# Reading a nanobody interface on a SnoaL-like protein

The target is a SnoaL-like domain-containing protein from a Verrucomicrobiota bacterium, possibly one domain of it: MNEDAALSMLLRNLKHDQVYAKRISLDCVTFDTEEKTNAYFQFALRENHTAKCGGDPDTSPIVDRYRVYRASGKIEWLNAVEDNWQPYNRSRIK

The starting binder is a nanobody: QVQLVESGGGLVQAGGSLRLSCAASGSSIIRYSMGWYRQAPGKQRELVAAIRIFGDTTYADSVKGRFTLSRDNAKNTVYLQMNSLKPEDTAVYYCNVNSNPDYWGQGTQVTVSS

In silico complex, binder last:
Amino acid sequence: MNEDAALSMLLRNLKHDQVYAKRISLDCVTFDTEEKTNAYFQFALRENHTAKCGGDPDTSPIVDRYRVYRASGKIEWLNAVEDNWQPYNRSRIK
Amino acid sequence: QVQLVESGGGLVQAGGSLRLSCAASGSSIIRYSMGWYRQAPGKQRELVAAIRIFGDTTYADSVKGRFTLSRDNAKNTVYLQMNSLKPEDTAVYYCNVNSNPDYWGQGTQVTVSS
Repeated sequence: MNEDAALSMLLRNLKHDQVYAKRISLDCVTFDTEEKTNAYFQFALRENHTAKCGGDPDTSPIVDRYRVYRASGKIEWLNAVEDNWQPYNRSRIK
Repeated sequence: QVQLVESGGGLVQAGGSLRLSCAASGSSIIRYSMGWYRQAPGKQRELVAAIRIFGDTTYADSVKGRFTLSRDNAKNTVYLQMNSLKPEDTAVYYCNVNSNPDYWGQGTQVTVSS
């Protein structure tokens, strides 16, 4: 699958599972592609610091990181506390 | 950078319908919150409808139930379906990407005659 298809799959899963619905203003986030490999795309969910959303316009802090695997559609989430990639599981992403 | 081109405006009688399109280029629209704004002569620009990156939509009270915002990711385009149009809907309609800096289209004129 291509980059846009991978991101669309990730967004569909996150919306379906309501991972961010009550956690982050959905007007004030964006996704950035950090890495493309033969195996996966790596995305960062970032705060989108605009005039409307506030925050330092020179920064865009990372909220979470995801990998979407090109062949399988498997999704991994970076557990920043453990510093490792884990299978996507909505109950861990808080 | 994102370039935005609005189309679909025109003259219509009250009670009629129009569909506005906002075609984006330079980046995929699935990464952004986007909105439709309008500005009538002598008035401030106002938000009409917005869509978030997760697909949730919001509407100004004055257009709820009459206007529907949608997104076609394959065509990199957002649409504003405007039904039951009223003379007070007469304005230039602008498409916006919420970014830093914001990106705006050139606008498309909508005129609703009584």

The site spans a helical stretch of the target from Glu3 to Lys15, strand residues including Val29 to Thr33, and loops around Asp27, Thr50 and Pro57. Both chains are numbered sequentially, without an antibody numbering scheme. All structures and binding effects here are calculated, not measured.

Each mutant is compared with the reference, the best design so far, which begins as the starting nanobody.

## 1. Glycine 55 to arginine

Gly55, in the binder's CDR2, only brushes the target's Lys15. What happens with a long, charged side chain here?

Prediction: Computed binding goes down sharply. No reliable pose emerges, so the cause is uncertain. Arginine may be repelled by Lys15, or the loop may need glycine's flexibility.

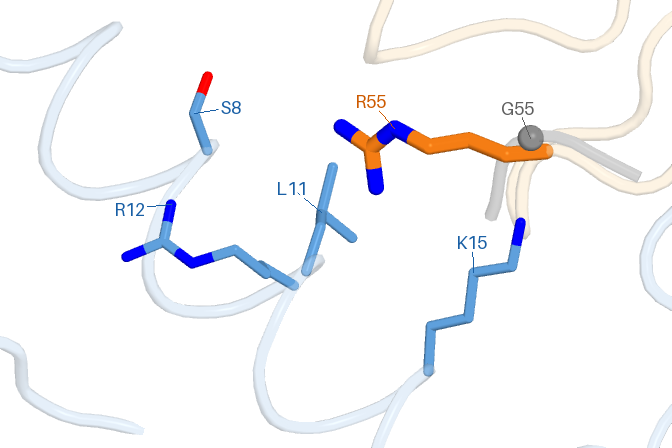
Glycine 55 (gray) to arginine (orange), overlaid on the earlier pose, with the target's Ser8, Leu11, Arg12 and Lys15 in blue. Only one of the repeated predictions is pictured each time, with dashes for its possible hydrogen bonds; the text follows the consensus of the predictions, so the two can differ.

## 2. Isoleucine 30 to phenylalanine

The binder's Ile30, in CDR1, rests against the target's Asp4 and Leu7. How does an aromatic ring fare there?

Prediction: Predicted affinity falls, and the mutant cannot be placed with confidence. A broad, rigid ring may fit poorly against this helix.

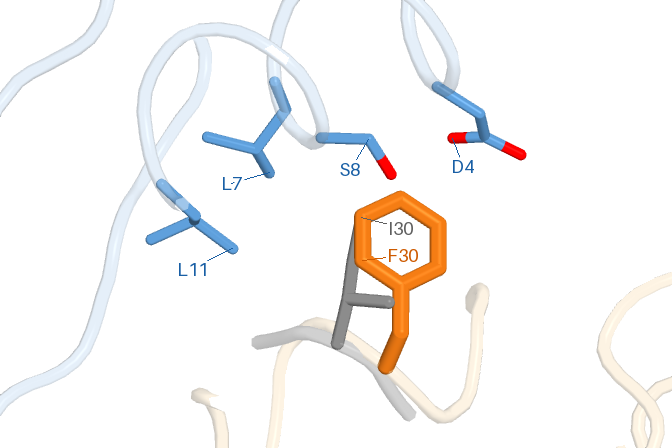
Isoleucine 30 to phenylalanine, with the target's Asp4, Leu7, Ser8 and Leu11.

## 3. Arginine 31 to serine

The binder's Arg31 forms a salt bridge with the target's Glu3, leans on Leu7, and hydrogen-bonds to Thr33 and the Phe31 backbone. Its own backbone bonds to Thr30. What does a short polar residue do instead?

Prediction: Computed binding goes down, with no dependable pose. Serine probably lacks the reach and charge to link the target's helix and strand as arginine does.

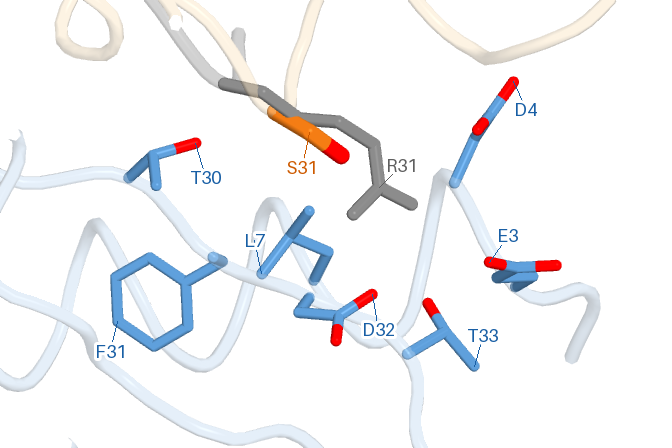
Arginine 31 to serine, with the target's Glu3, Leu7, Phe31 and Thr33.

## 4. Serine 99 to glycine

In CDR3, the binder's Ser99 grazes the target's Asn48 and Thr50. What follows from removing its side chain?

Prediction: There is a large fall in predicted affinity, and the pose is unresolved. Such light contacts do not explain the loss, but glycine may make the loop too flexible.

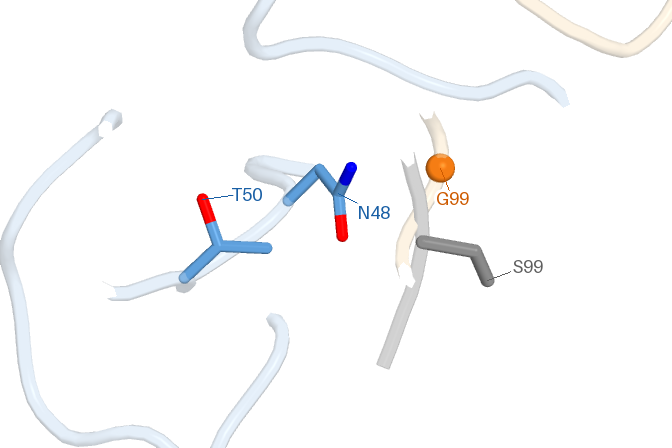
Serine 99 to glycine, beside the target's Asn48 and Thr50.

## 5. Arginine 52 to methionine

The binder's Arg52, in CDR2, lies against the target's Leu26 and Asp27 and forms a salt bridge with the latter. What if the side chain is neutral?

Prediction: Computed binding is about the same, so the reference stays. Met52 keeps only the packing against Asp27, and the binder's Asn98 loses its hydrogen bond to that residue's backbone. The salt bridge seems to contribute little, as can happen when water competes for the charges.

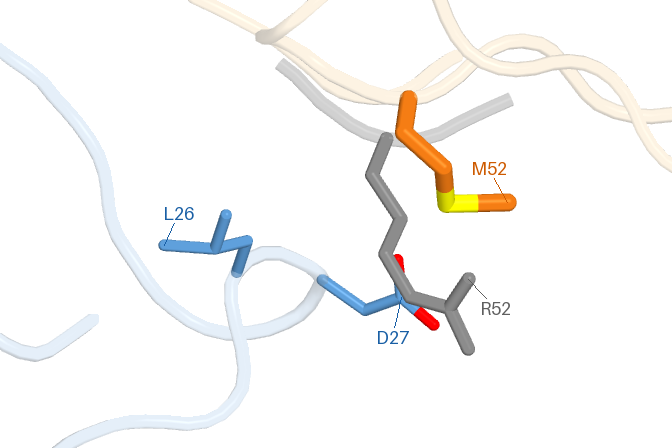
Arginine 52 to methionine, with the target's Leu26 and Asp27.

## 6. Arginine 52 to tyrosine

How does a large ring compare with the binder's Arg52 against the target's Leu26 and Asp27?

Prediction: Predicted affinity holds roughly level, and arginine is retained. Like methionine, Tyr52 touches Asp27 alone, and the bond from the binder's Asn98 to the Asp27 backbone disappears. The position appears to tolerate quite different shapes.

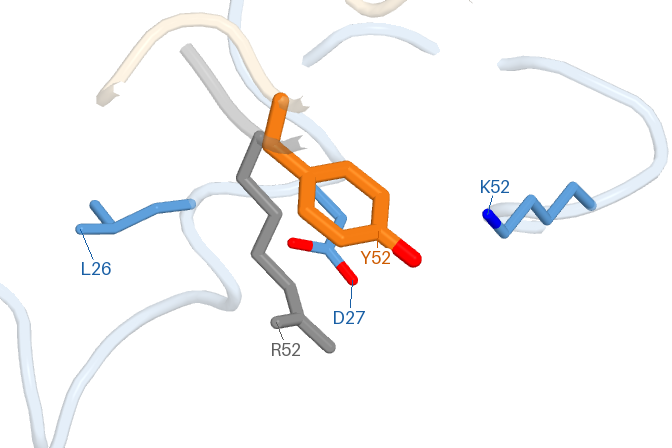
Arginine 52 to tyrosine, with the target's Leu26, Asp27 and Lys52.

## 7. Asparagine 100 to leucine

The binder's Asn100, in CDR3, hydrogen-bonds to the backbones of the target's His49 and Pro57 and sits against Thr50. What is the effect of a nonpolar residue of similar size?

Prediction: Computed binding goes down, and no pose can be trusted. Leucine's side chain cannot form hydrogen bonds, so it probably leaves those backbone groups without a partner.

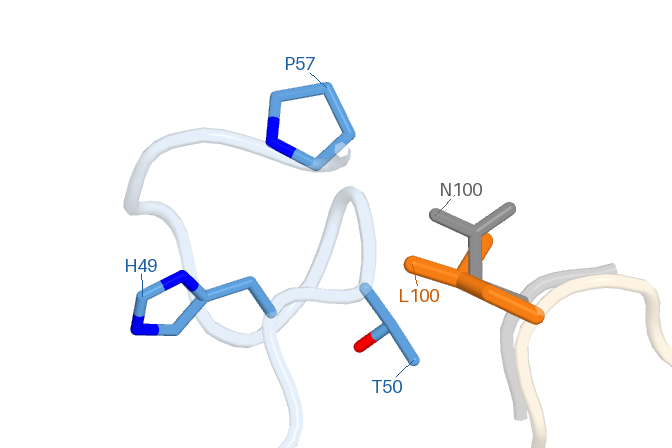
Asparagine 100 to leucine, with the target's His49, Thr50 and Pro57.

## 8. Isoleucine 30 to glutamate

The binder's Ile30 still contacts the target's Asp4 and Leu7. What does an acidic side chain do here?

Prediction: Predicted affinity rises, and this mutant becomes the reference. Glu30 lies further along the helix, hydrogen-bonding to Ser8 and packing against Ser8 and Leu11. A flexible stem with a polar tip seems to suit that mixed surface.

Nearby, the binder's Arg31 trades its backbone bond to the target's Thr30 for packing and a backbone-to-backbone bond with Phe31, while the binder's Tyr32 now meets Thr30. The salt bridge from the binder's Asp56 to the target's Lys15 is lost.

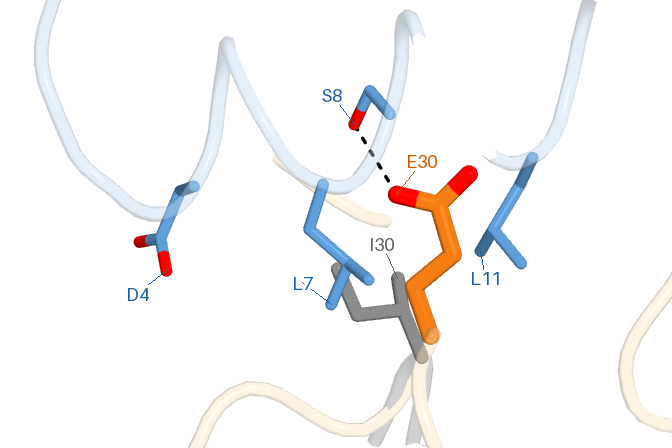
Isoleucine 30 to glutamate, with the target's Asp4, Leu7, Ser8 and Leu11.

## 9. Glutamate 30 to threonine

The binder's Glu30 bonds to the target's Ser8 and touches Leu11. How does a shorter, neutral hydrogen-bonding residue compare?

Prediction: Computed binding goes down steeply, leaving no credible pose. Threonine may be too short to reach Ser8. Together with isoleucine and phenylalanine, it suggests that this position benefits from both length and a polar end.

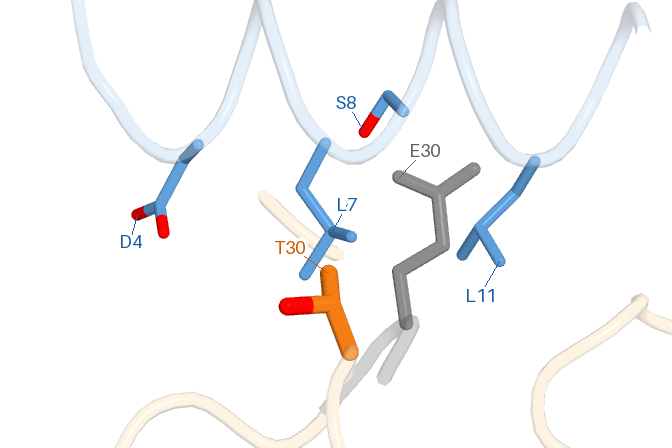
Glutamate 30 to threonine, with the target's Asp4, Leu7, Ser8 and Leu11.

## 10. Asparagine 100 to threonine

In the current reference, the binder's Asn100 bonds to the backbones of the target's His49 and Pro57. What happens with a compact hydroxyl-bearing side chain?

Prediction: Computed binding goes up, and Thr100 is carried forward. It keeps the His49 bond, gives up the Pro57 bond and packs against Ser60.

Elsewhere, the binder's Ser33 bonds to the target's Asp27 backbone, the backbone of the binder's Asn98 bonds to the target's Thr30, and the binder's Asp102 meets Thr50. A small polar residue may let the whole loop settle closer.

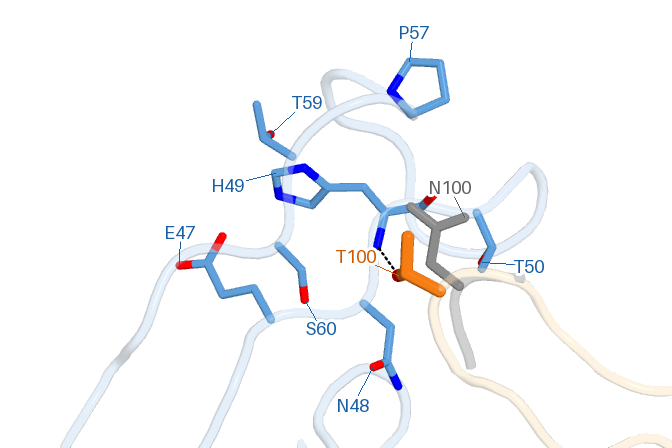
Asparagine 100 to threonine, with the target's His49, Thr50, Pro57 and Ser60.

## 11. Asparagine 98 to threonine

The binder's Asn98 hydrogen-bonds to the target's Thr50 and Asp27 backbone, while its own backbone bonds to Thr30 and Asn48. What does the same change do at this position?

Prediction: Predicted affinity falls. Thr98 retains only the Thr30 bond, but packs against Asn48 and Lys52. The target's Lys52 gains hydrogen bonds from the binder's Thr98, Tyr37 and Asn96, and the binder's Ser33 gains one to the Leu26 backbone.

However, the binder's Thr100 loses Ser60 and its Asp102 loses Thr50. The new bonds apparently do not replace asparagine's bridge between two target loops.

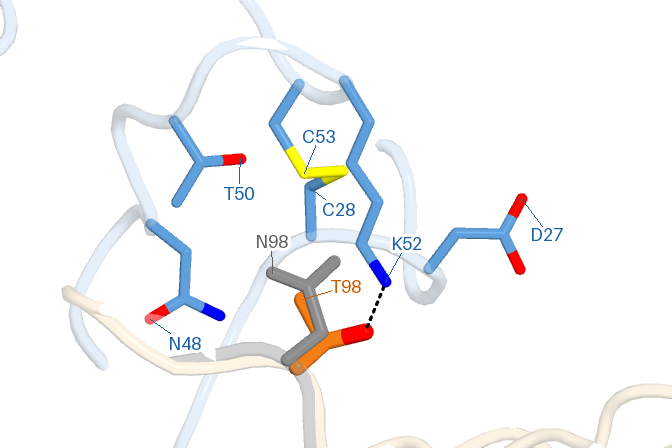
Asparagine 98 to threonine, with the target's Asp27, Asn48, Thr50 and Lys52.

## 12. Threonine 100 to tyrosine

The binder's Thr100 bonds to the target's His49 backbone and touches Ser60. What if its hydroxyl sits at the end of a ring?

Prediction: The result is a fall in predicted affinity. Tyr100 packs against Pro57 and bonds to its backbone, abandoning His49 and Ser60, and the binder's Asp102 leaves Thr50. The ring is probably too long to use threonine's nearby partners.

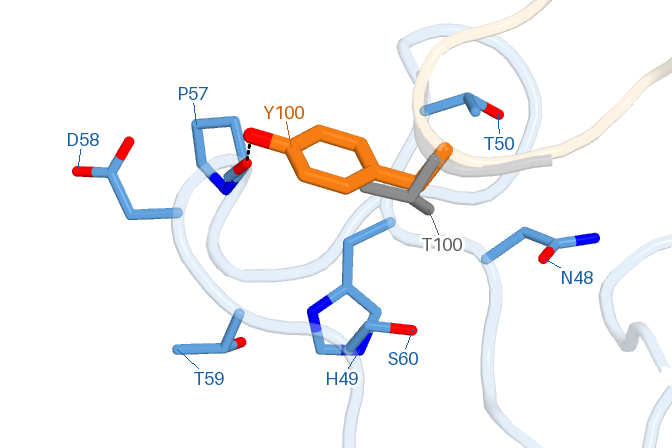
Threonine 100 to tyrosine, with the target's His49, Thr50, Pro57 and Ser60.

## 13. Serine 33 to aspartate

The binder's Ser33, in CDR1, nestles against the target's Asp27 and bonds to its backbone. How does a carboxylate fare here?

Prediction: Computed binding goes down markedly, and the placement becomes uncertain. Repulsion between the two aspartates is a likely cause, along with the loss of serine's hydrogen-bond donor.

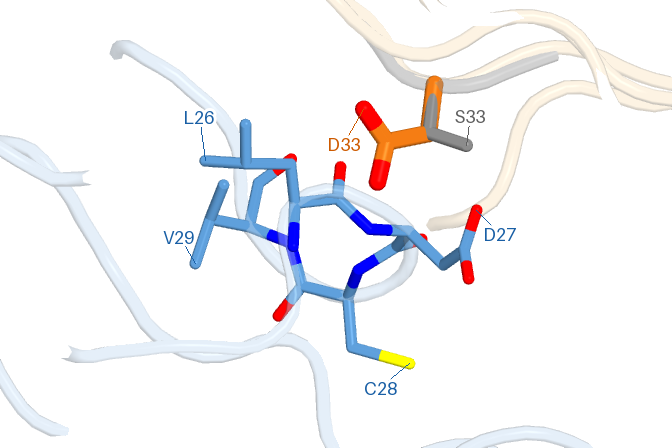
Serine 33 to aspartate, overlaid on the earlier pose, with the target's Leu26, Asp27, Cys28 and Val29.

## 14. Arginine 52 to histidine

The binder's Arg52 still touches the target's Leu26 and forms its salt bridge with Asp27. What does a small polar ring do in its place?

Prediction: Predicted affinity rises, making this mutant the reference. His52 has no salt bridge but packs against both Leu26 and Asp27, and the binder's Asn98 gains packing against Asn48.

Histidine may fit more compactly than arginine while keeping the Leu26 contact that methionine and tyrosine lose. Those two were made in an earlier reference, so the comparison is loose.

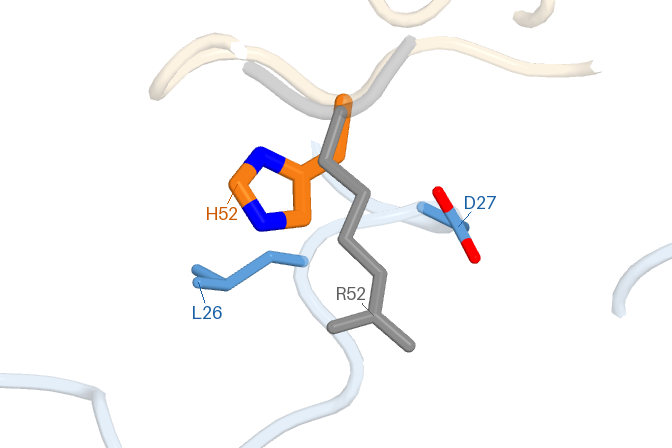
Arginine 52 to histidine, with the target's Leu26 and Asp27.

## 15. Arginine 31 to tyrosine

The binder's Arg31 pairs with the target's Glu3, packs against Leu7 and Phe31, and hydrogen-bonds to Thr33 and the Phe31 backbone. How does a large, neutral side chain compare?

Prediction: Predicted affinity falls a long way, with no convincing pose. Since serine also loses ground here, arginine's combination of charge, flexible reach and hydrogen-bond donors probably matters more than size alone.

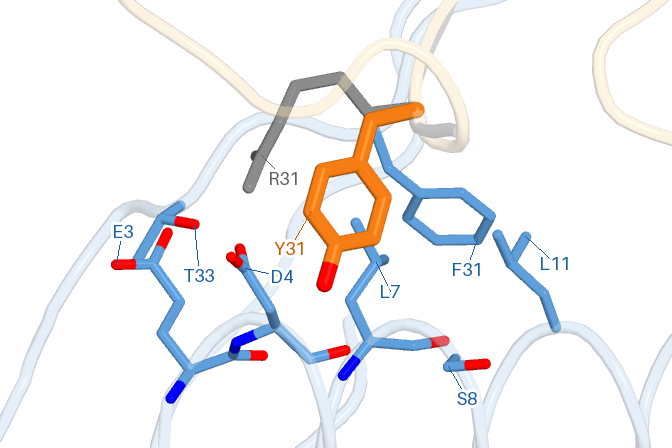
Arginine 31 to tyrosine, overlaid on the earlier pose, with the target's Glu3, Leu7, Phe31 and Thr33.

## 16. Serine 99 to tryptophan

The binder's Ser99 now lightly touches the target's Thr30, Asn48 and Thr50. What happens with the largest side chain?

Prediction: Down goes computed binding, by a wide margin. The model finds no reliable arrangement, perhaps because the double ring crowds CDR3 away from the target.

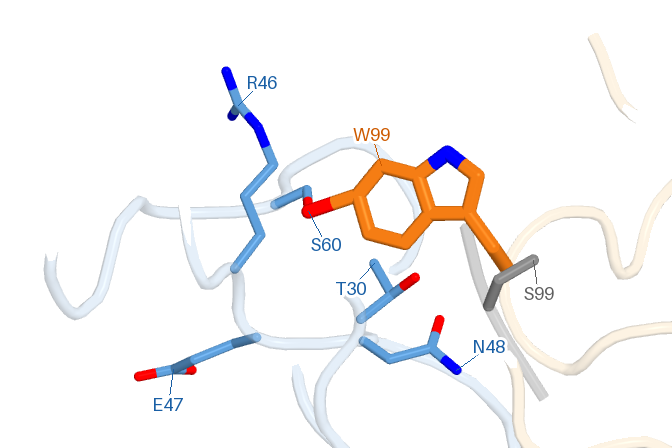
Serine 99 to tryptophan, with the target's Thr30, Arg46, Glu47, Asn48 and Ser60.

## 17. Serine 28 to arginine

The binder's Ser28, in CDR1, makes only glancing contact with the target's Asp4. What does a positive charge do beside this acid?

Prediction: Predicted affinity falls sharply. Arg28 does pack against Asp4 and form a salt bridge, but the binder's Glu30 loses its hold on Ser8 and Leu11. The new pair seems to draw CDR1 away from more valuable contacts.

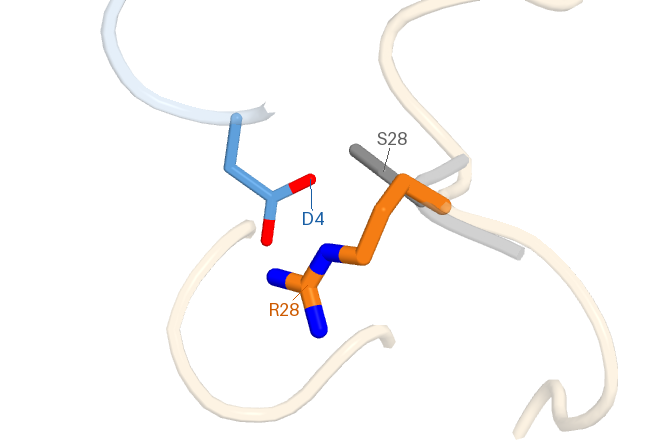
Serine 28 to arginine, beside the target's Asp4.

## 18. Serine 99 to leucine

What if a medium-sized hydrophobic residue replaces the binder's Ser99, which skims the target's Thr30, Asn48 and Thr50?

Prediction: Computed binding goes down. Leu99 touches the same residues just as lightly. The binder's Asn98 gains packing against Thr50, but CDR1 loses Arg31's packing against Phe31, Tyr32's against Thr30 and Ser33's bond to the Asp27 backbone. With glycine and tryptophan also faring poorly, serine may help position the loops.

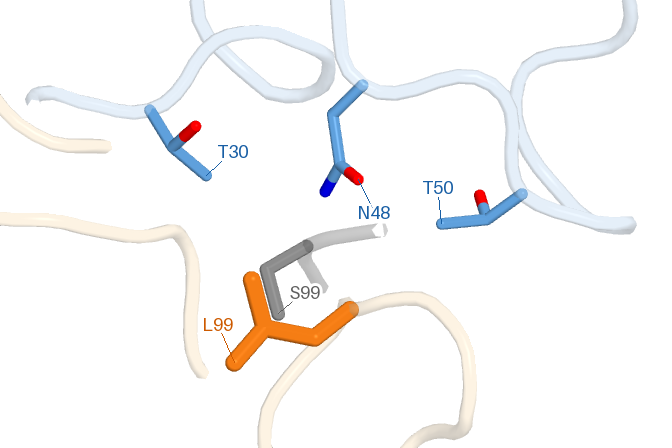
Serine 99 to leucine, with the target's Thr30, Asn48 and Thr50.

## What this target wants from a binder

The best design overall is: QVQLVESGGGLVQAGGSLRLSCAASGSSIERYSMGWYRQAPGKQRELVAAIHIFGDTTYADSVKGRFTLSRDNAKNTVYLQMNSLKPEDTAVYYCNVNSTPDYWGQGTQVTVSS

It carries three changes: isoleucine 30 to glutamate, arginine 52 to histidine and asparagine 100 to threonine. Its predicted affinity is far above that of the starting nanobody, although the modelled interface is only moderately certain.

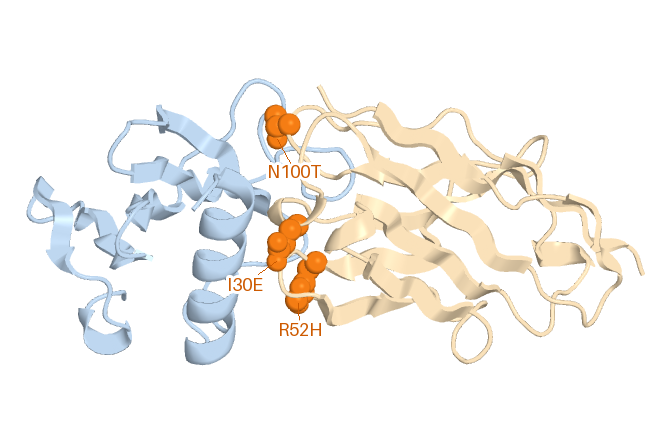
The final complex, with the target in pale blue, the binder in pale orange and the changed side chains as orange spheres.

In the binder's CDR1, the predictions favor a long side chain with a polar tip at position 30, reaching the target's Ser8 and Leu11. They also favor arginine at 31, linking the target's Glu3 to Phe31 and Thr33, and a small, neutral hydrogen-bond donor at 33, beside Asp27.

In CDR2, they favor a compact ring at 52 against the target's Leu26 and Asp27, with no salt bridge required. The binder's Ile53 and Phe54 cover a hydrophobic patch including Leu11, Leu14, Val29 and Phe31, though neither is varied here.

In CDR3, they favor small polar residues: asparagine at 98 to bridge the target's Asp27 and Thr50, serine at 99, and threonine at 100 to meet the His49 backbone.

The predictions argue against arginine at binder positions 28 and 55, aspartate at 33, glycine at 99, and bulky or greasy side chains at 99 and 100. They also favor judging each new contact by what it displaces elsewhere.